# Shaping a minibinder against MJ1213

A histidine stands at the heart of this site on MJ1213, an uncharacterized protein from Methanocaldococcus jannaschii. Around it lie nonpolar helical surfaces, the edge of a β-strand and several charged side chains.

Target sequence: MKDRKILNEILSNTINELNLNDKKANIKIKIKPLKRKIASISLTNKTIYINKNILPYLSDEEIRFILAHELLHLKYGKYHINEFEEELLFLFPNKEAILINLINKLHQKK

Starting minibinder, 91 residues: DEEKILSLFEKIINEPLSSKQIYKLLFEIFDLYKKAQKDPNEEKLKKALKSAKFWEVFFGIILGIDGETDDDIKEKAQNFYLKFKEALKNQ

Predicted structure:
Amino acid sequence: MKDRKILNEILSNTINELNLNDKKANIKIKIKPLKRKIASISLTNKTIYINKNILPYLSDEEIRFILAHELLHLKYGKYHINEFEEELLFLFPNKEAILINLINKLHQKK
Amino acid sequence: DEEKILSLFEKIINEPLSSKQIYKLLFEIFDLYKKAQKDPNEEKLKKALKSAKFWEVFFGIILGIDGETDDDIKEKAQNFYLKFKEALKNQ
């Protein structure tokens, strides 16, 4: 889970699932404390920031979901347009359950 | 309880809240949503929340763009609030 190699493997697989391979060399993961979020993406830096304080409690499936969500912002931009939501639901039919678990983990760590 | 959820969103939209206070209210709304999921008498509420894309608000809050401001969060809450009110009227 905390292994950088595993994070990069999930990232690479998710980039492939989203057809973003032309941007693979520029996408980075950085682990740092975040005040409010579990993760965020800088579209300018093409960097996904993962919350250092939450990462130890995330499953591989939750990490895959988080990375897919942030990468869809690279594909579709700032807003959750219909294509964004449709693609996310196709990959994660159980996204509501995943989100409930993620919100509970964030809420408990406050 | 749709009145409680509406009231909490009205606070987020209209009151001068800190980021911490906004998140506290959003988690209260999330707790109300979880209760409604378990209550068979709340089917209209569940349908209205789903129709208004409740999860888009929480997606954009716990995940999303680096550097998002409190005003960005309030904008998402306002968009949801308007859709949720419309969905309740249509039921």
């Amino acid at each position: 889970m905390k292994d950088r190699k595993i994070l990069n493997e999930i990232l690479s697989n998710t980039i492939n699932e989203l057809n973003l391979n032309d941007k693979k060399a520029n996408i980075k993961i950085k682990i740092k404390p975040l005040k409010r979020k579990i993760a965020s993406i800088s579209l300018t830096n093409k960097t996904i920031y993962i919350n250092k304080n939450i990462l130890p409690y995330l499953s591989d499936e939750e990490i895959r979901f988080i990375l897919a969500h942030e990468l869809l912002h690279l594909k579709y931009g700032k807003y959750h347009i219909n294509e964004f939501e449709e693609e996310l639901l196709f990959l994660f039919p159980n996204k509501e359950a995943i989100l409930i678990n993620l919100i509970n983990k964030l809420h408990q760590k406050k | 309880d749709e009145e409680k959820i509406l009231s909490l969103f009205e606070k987020i939209i209209n009151e001068p809240l800190s980021s911490k206070q906004i998140y506290k209210l959003l988690f209260e709304i999330f707790d109300l949503y979880k209760k409604a999921q378990k209550d068979p008498n709340e089917e209209k509420l569940k349908k209205a929340l789903k129709s208004a894309k409740f999860w888009e608000v929480f997606f954009g809050i716990i995940l999303g763009i680096d550097g998002e401001t409190d005003d960005d969060i309030k904008e998402k809450a306002q968009n949801f609030y308007l859709k949720f009110k419309e969905a309740l009227k249509n039921q």

All structures here are computer models, and all binding effects are predicted from them rather than measured. Each design adds substitutions to the template, the best binder so far, and is compared with it.

## 1. Ile61Glu/Asp66Gln

The Ile61Glu/Asp66Gln mutant is classified as affinity-neutral in the prediction, and the starting binder remains the template. Binder residue 61 loses its backbone hydrogen bond to target Lys37 and only grazes His80. In the binder's loop, Gln66 leaves target Ser40, Ser42 and Tyr49 for Lys37 and His73, while still bonding to Ile41. The pose shifts, and the new contacts may offset the lost ones.

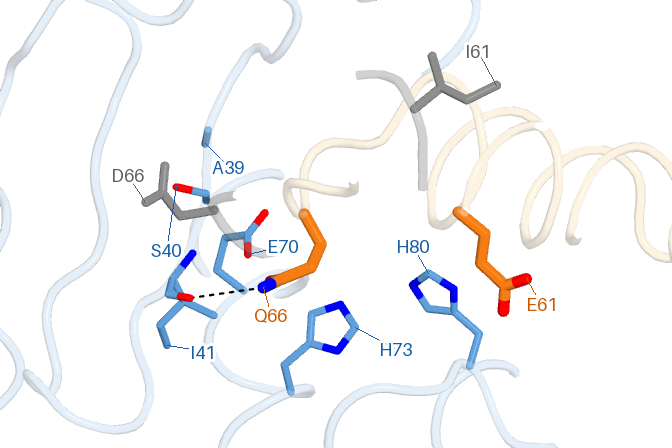
Asp66Gln/Ile61Glu near target Ile41, His73 and His80, with the old binder laid onto the new pose, old side chains gray, new ones orange and target residues blue. Here and below, any dashes link polar atoms that lie close in one sampled model; a bond that most other predictions lack is treated as absent in the text.

## 2. Tyr23Trp/Asp66Glu

In the Tyr23Trp/Asp66Glu variant, predicted recognition of the target improves, and this design becomes the template. Binder Trp23 rests on target Arg36, as tyrosine does. Binder Glu66 gives up the hydrogen bond to target Ser40 but keeps the backbone pairing with Ile41 and the packing against Ser42 and Tyr49. A broader ring may suit arginine's flat cation, although neither substitution is tested alone.

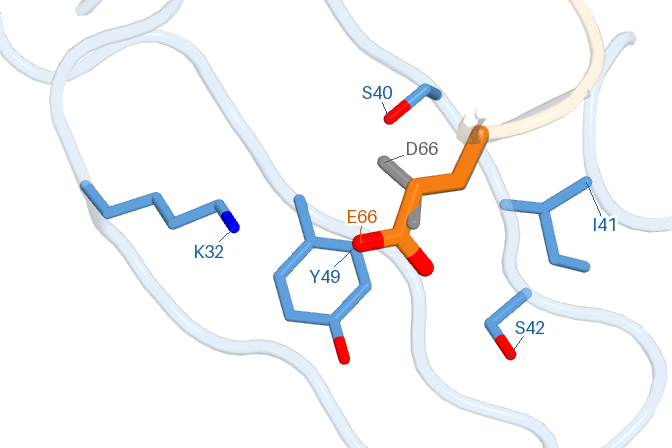
Asp66Glu beside target Ser40, Ile41, Ser42 and Tyr49.

## 3. Phe27Tyr/Trp55Leu/Ile65Asp

With Phe27Tyr/Trp55Leu/Ile65Asp in the binder, computed binding worsens greatly, so the template stands. Binder residue 27 keeps target Leu106 and His107 but loses Ile103, and residue 55 trades target Lys95 for Ile100. Binder Ile65 lies against target Leu43, His73 and Lys78, whereas aspartate scarcely reaches the surface. Lost nonpolar packing is a plausible cause.

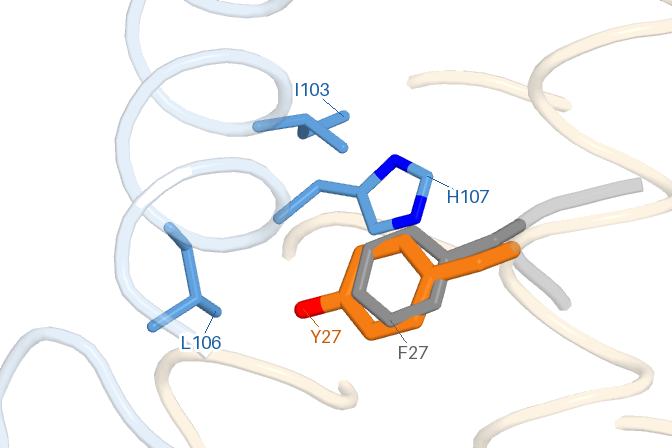
Phe27Tyr with target Ile103, Leu106 and His107.

## 4. Lys50His/Lys53Arg/Phe54Leu

The Lys50His/Lys53Arg/Phe54Leu mutant is predicted to be affinity-neutral and is set aside. Binder His50 turns a glancing contact with target Glu96 into a hydrogen bond, while Arg53 replaces a salt bridge to target Glu85 with a hydrogen bond to Asn82. These polar exchanges appear to balance. Neither side chain at binder position 54 makes a lasting contact.

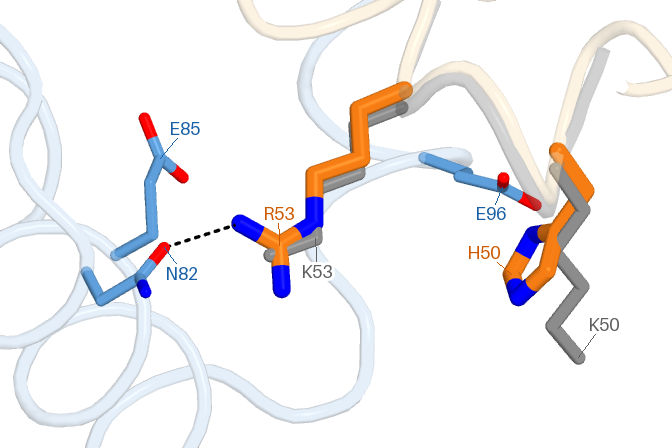
Lys53Arg/Lys50His near target Asn82, Glu85 and Glu96.

## 5. Phe59Leu/Ile61Gln

In the Phe59Leu/Ile61Gln variant, modelled recognition is far poorer than in the template, which is retained. Binder residue 59 still meets target Phe65 and Leu99 but exchanges Lys95 for His69. Binder Gln61 loses the backbone hydrogen bond to target Lys37. Either substitution, or both, could be responsible.

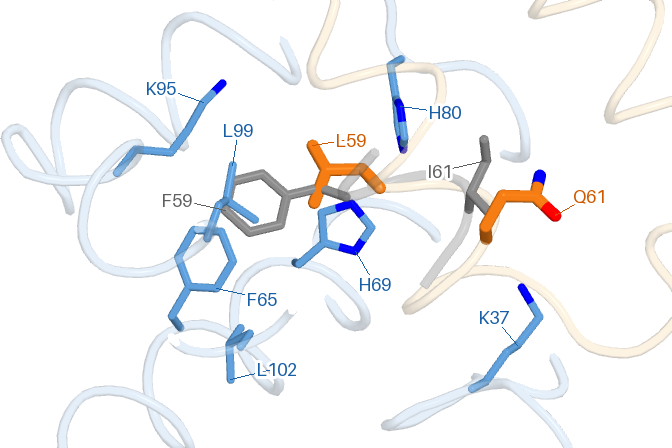
Phe59Leu/Ile61Gln among target Lys37, Phe65, His69, Lys95 and Leu99.

## 6. Trp55Leu/Phe59Glu

For Trp55Leu/Phe59Glu, the predicted binding verdict is a large improvement, and both substitutions enter the template. Binder Phe59 offers only packing, against target Phe65, Lys95 and Leu99. Glutamate keeps Leu99, hydrogen-bonds to His69 and forms a salt bridge with Lys95, which also pairs with binder Glu56. Binder Leu55 lies against target Glu96 and Ile100.

The pocket seems to suit a side chain with a nonpolar stem and a polar tip, although the contribution of Leu55 cannot be separated.

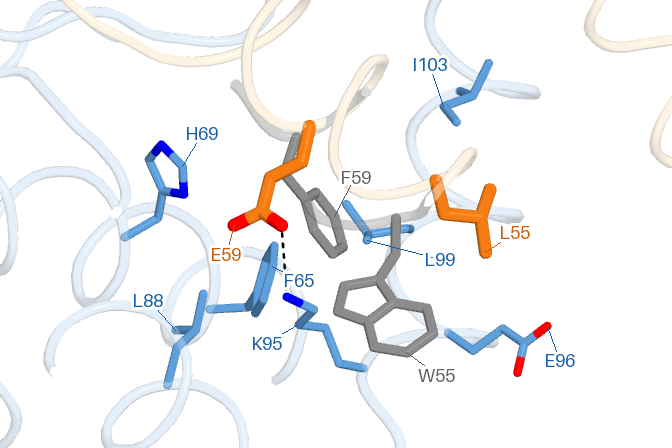
Phe59Glu/Trp55Leu with target His69, Lys95, Glu96 and Leu99.

## 7. Ser19Gln/Ile61Gln

The Ser19Gln/Ile61Gln mutant is computed to be affinity-reducing and is dropped. Binder residue 19 loses its hydrogen bond to target Arg36, and binder Glu56 parts from target Lys95. Here binder Gln61 preserves the backbone bond to target Lys37, so loss of that bond cannot explain both Gln61 designs.

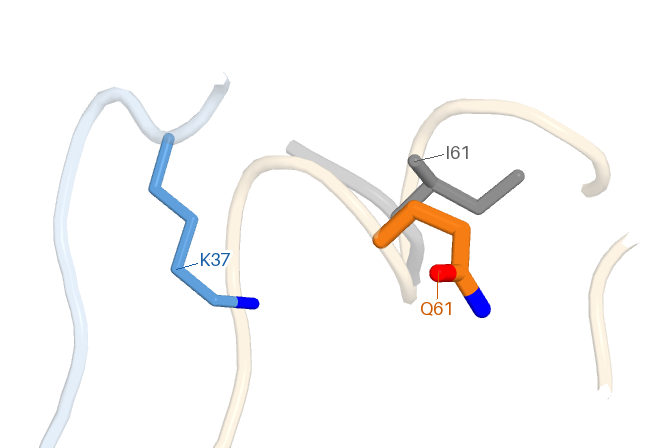
Ile61Gln beside target Lys37.

## 8. Phe27Tyr/Glu56Trp/Ile61Tyr

In the Phe27Tyr/Glu56Trp/Ile61Tyr variant, expected recognition is far poorer, and the template is unchanged. Binder residue 27 exchanges target Leu106 for Lys110. Binder Trp56 spreads over target Glu85, Leu89 and Lys95 but cannot form the salt bridge, while Tyr61 keeps the backbone bond to target Lys37. The added aromatic bulk may fit poorly despite the extra packing.

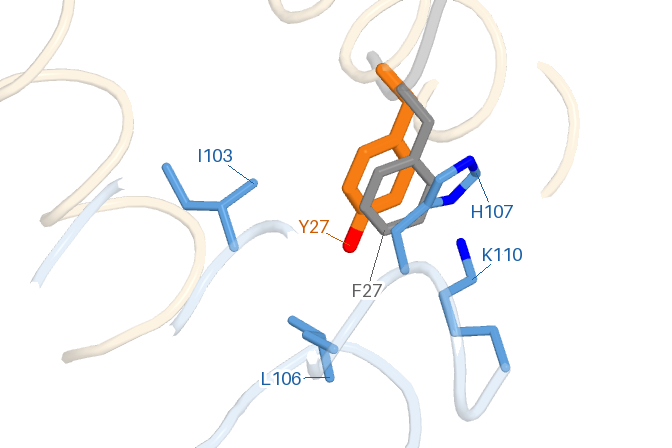
Phe27Tyr with target Ile103, Leu106, His107 and Lys110.

## 9. Gly64Trp/Glu66Ile

With Gly64Trp/Glu66Ile in the binder, predicted binding worsens, and neither substitution is kept. Both residues retain their backbone bonds. Trp64 adds target Lys37, Ala39 and Ser40 as partners, and Ile66 covers more of the target strand. However, binder Ile61 loses its bond to Lys37 and binder Leu63 leaves Ala39, suggesting that the new side chains disturb their neighbours.

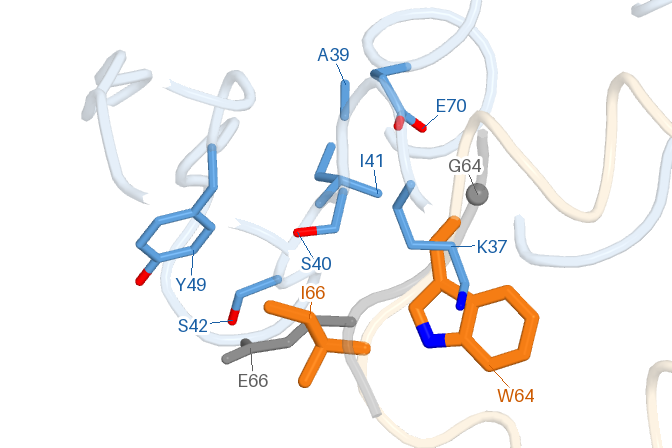
Gly64Trp/Glu66Ile along target Lys37, Ala39, Ser40, Ile41 and Tyr49.

## 10. Ser19Glu/Lys20Glu

The Ser19Glu/Lys20Glu mutant is classed as affinity-neutral in the models, leaving the template in place. Binder residue 19 swaps its hydrogen bond to target Arg36 for a salt bridge to Lys35, apparently an even trade. Binder residue 20 only brushes Arg36, whichever charge it carries.

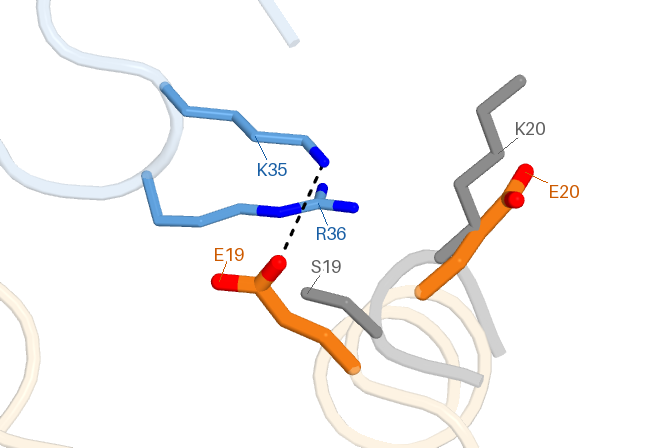
Ser19Glu/Lys20Glu near target Lys35 and Arg36.

## 11. Phe27Gln/Gly64Arg

In the Phe27Gln/Gly64Arg variant, predicted recognition about equals that of the template, which stays. Binder Gln27 loses target Ile103 and Leu106 but holds His107, now also met by binder Trp23 and Phe30. Binder Arg64 keeps glycine's backbone bonds, adds one to target Ala39 and leans on Lys37. These gains may compensate for the missing ring.

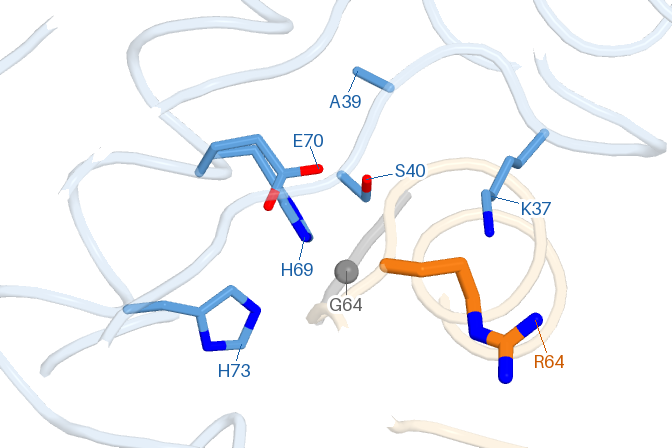
Gly64Arg among target Lys37, Ala39, Ser40 and Glu70.

## 12. Trp23Gln/Phe27Ile/Glu56Ala

With Trp23Gln/Phe27Ile/Glu56Ala, computed binding holds steady, and the design is not adopted. Binder Gln23 still lies on target Arg36, Ile27 retains only target His107, and Ala56 loses the salt bridge to target Lys95. Neither the two rings nor that bridge seems indispensable, perhaps because new bonds from the binder's backbone to target Arg36 and Lys37 compensate.

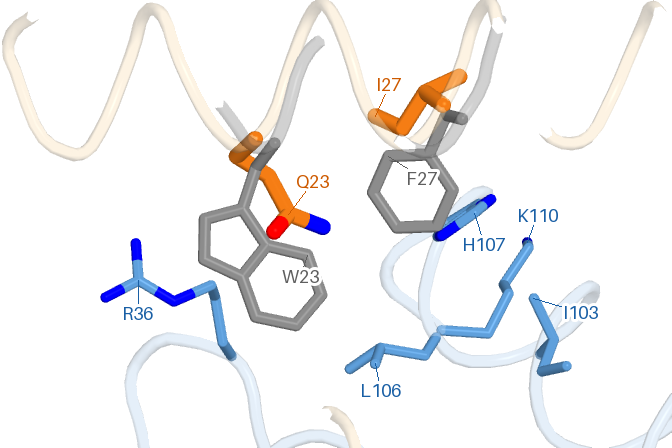
Phe27Ile/Trp23Gln with target Arg36, Ile103, Leu106 and His107.

## 13. Ala36Val/Phe58Met

The Ala36Val/Phe58Met mutant has a predicted classification of affinity-neutral and is not carried forward. Binder residue 36 has no persistent target partner in either form. Binder Met58 meets target Ile103 as phenylalanine does, so a flexible nonpolar chain appears to serve as well as a ring.

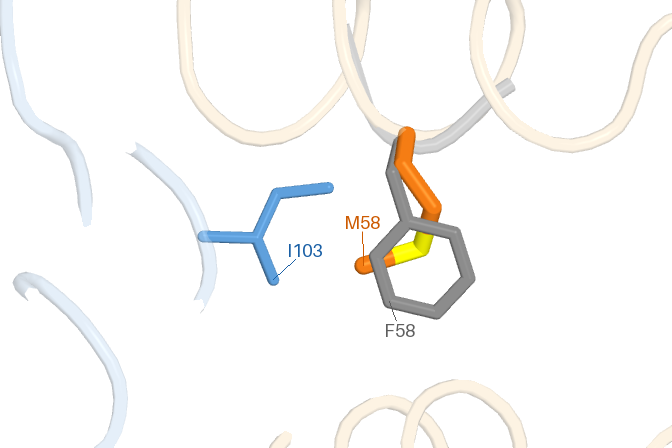
Phe58Met against target Ile103.

## 14. Phe27Ile/Phe30Gln/Glu59Thr

In the Phe27Ile/Phe30Gln/Glu59Thr variant, modelled recognition falls far below that of the template, which is kept. Binder Thr59 touches target Leu99 but loses His69 and Lys95, probably for lack of reach. Binder Gln30 bonds to the backbone of target Ile103 but gives up Ile100, and binder Ile27 only skims target His107. Since Ile27 is tolerated in design 12, suspicion falls on positions 30 and 59, or on removing both neighbouring rings together.

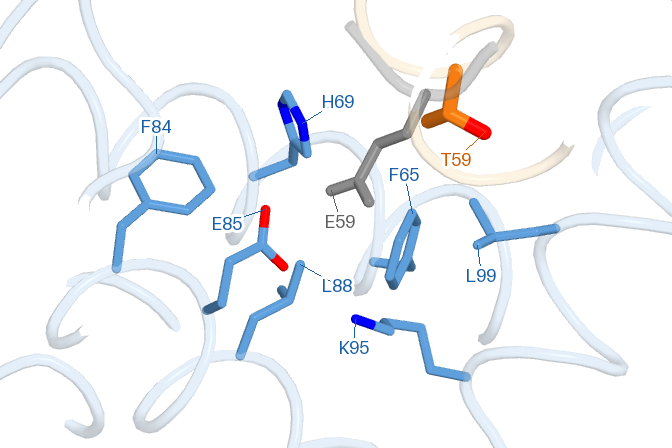
Glu59Thr among target Phe65, His69, Lys95 and Leu99.

## 15. Glu59Gln/Ile65Leu

For Glu59Gln/Ile65Leu, the predicted binding verdict is steady, and the template carries on. Binder Gln59 lacks the salt bridge but hydrogen-bonds to target His69, Glu85 and Lys95. Binder Leu65 keeps target His73 and Lys78 while losing Leu43. Length and hydrogen bonding may thus matter more than charge at position 59.

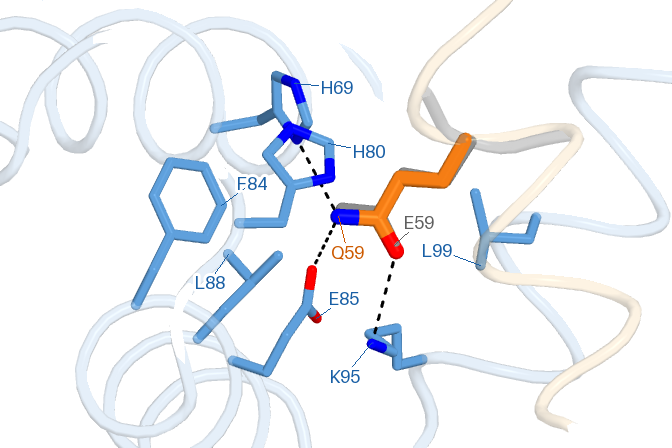
Glu59Gln with target His69, Glu85, Lys95 and Leu99.

## 16. Val57Phe/Phe58Met/Asp70Asn

The Val57Phe/Phe58Met/Asp70Asn mutant is predicted to be affinity-enhancing and becomes the template. Binder residue 58 stays on target Ile103, and binder residues 57 and 70 make no stable target contact before or after, so their own contacts do not explain the gain. The effect may be indirect, as binder Glu59 now reaches target Phe65 and binder Ile62 meets target Ile103.

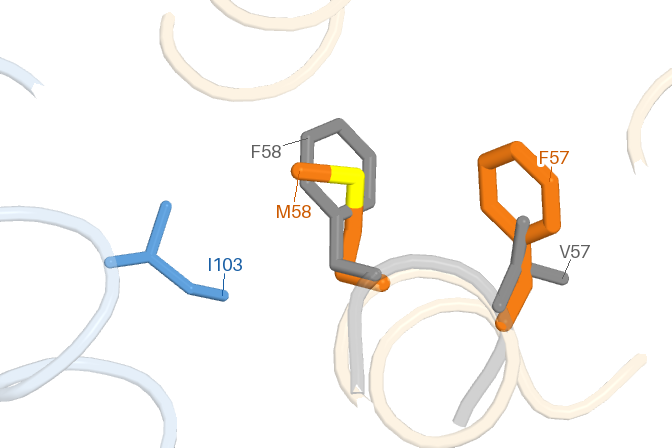
Phe58Met/Val57Phe with target Ile103.

## 17. Trp23Tyr/Gly64Asp/Ile65Asp

In the Trp23Tyr/Gly64Asp/Ile65Asp variant, computed recognition roughly matches that of the template, which is not replaced. Binder Tyr23 keeps target Arg36 and adds a hydrogen bond to Lys37. Binder Asp65 again forfeits isoleucine's packing, and the loop loses its backbone pairing with target Ile41. Binder Asp64, however, hydrogen-bonds to target His69, His73 and His80, which may repay those losses.

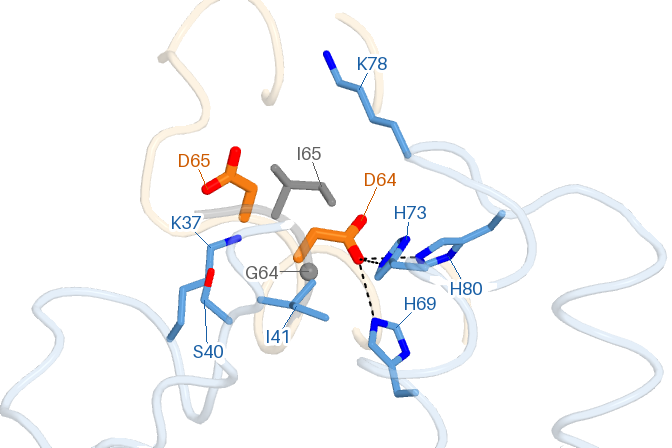
Gly64Asp/Ile65Asp near target Ile41, His69, His73, Lys78 and His80.

## What the target asks of a binder

Design 16 is the best overall, with far better predicted binding than the start and a confidently modelled interface. It carries Tyr23Trp/Trp55Leu/Val57Phe/Phe58Met/Phe59Glu/Asp66Glu/Asp70Asn.

Final sequence: DEEKILSLFEKIINEPLSSKQIWKLLFEIFDLYKKAQKDPNEEKLKKALKSAKFLEFMEGIILGIEGETNDDIKEKAQNFYLKFKEALKNQ

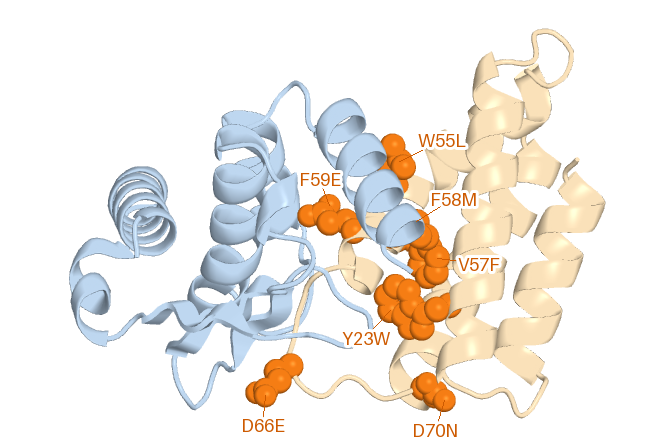
The final complex, with the target pale blue, the binder pale orange and side chains that differ from the start as orange spheres.

The predictions favor glutamate or glutamine at binder position 59, long enough to lie along target Leu99 and bond to His69 and Lys95. Nearby, they favor nonpolar cover for target Ile100, Ile103 and Leu106, supplied by binder Phe27, Phe30, Leu55, Met58 and Ile62, with some latitude at 27 and 58.

Binder residues 61 to 66 form a second anchor, largely through backbone bonds to target Lys37, Ile38, Ile41 and Glu70. The favored version has aliphatic side chains at 61, 62, 63 and 65, glycine at 64 and glutamate at 66. At the rim, binder Ser19 and Trp23 hold target Arg36, though both can be replaced.

Because substitutions are tested in groups, the warnings are inferences. In the binder, the predictions disfavor designs with tyrosine at 27, leucine or threonine at 59, glutamine or tyrosine at 61, tryptophan at 56, or Trp64 paired with Ile66. They also argue against removing both rings at 27 and 30, and against giving up the packing at 65 without new contacts nearby.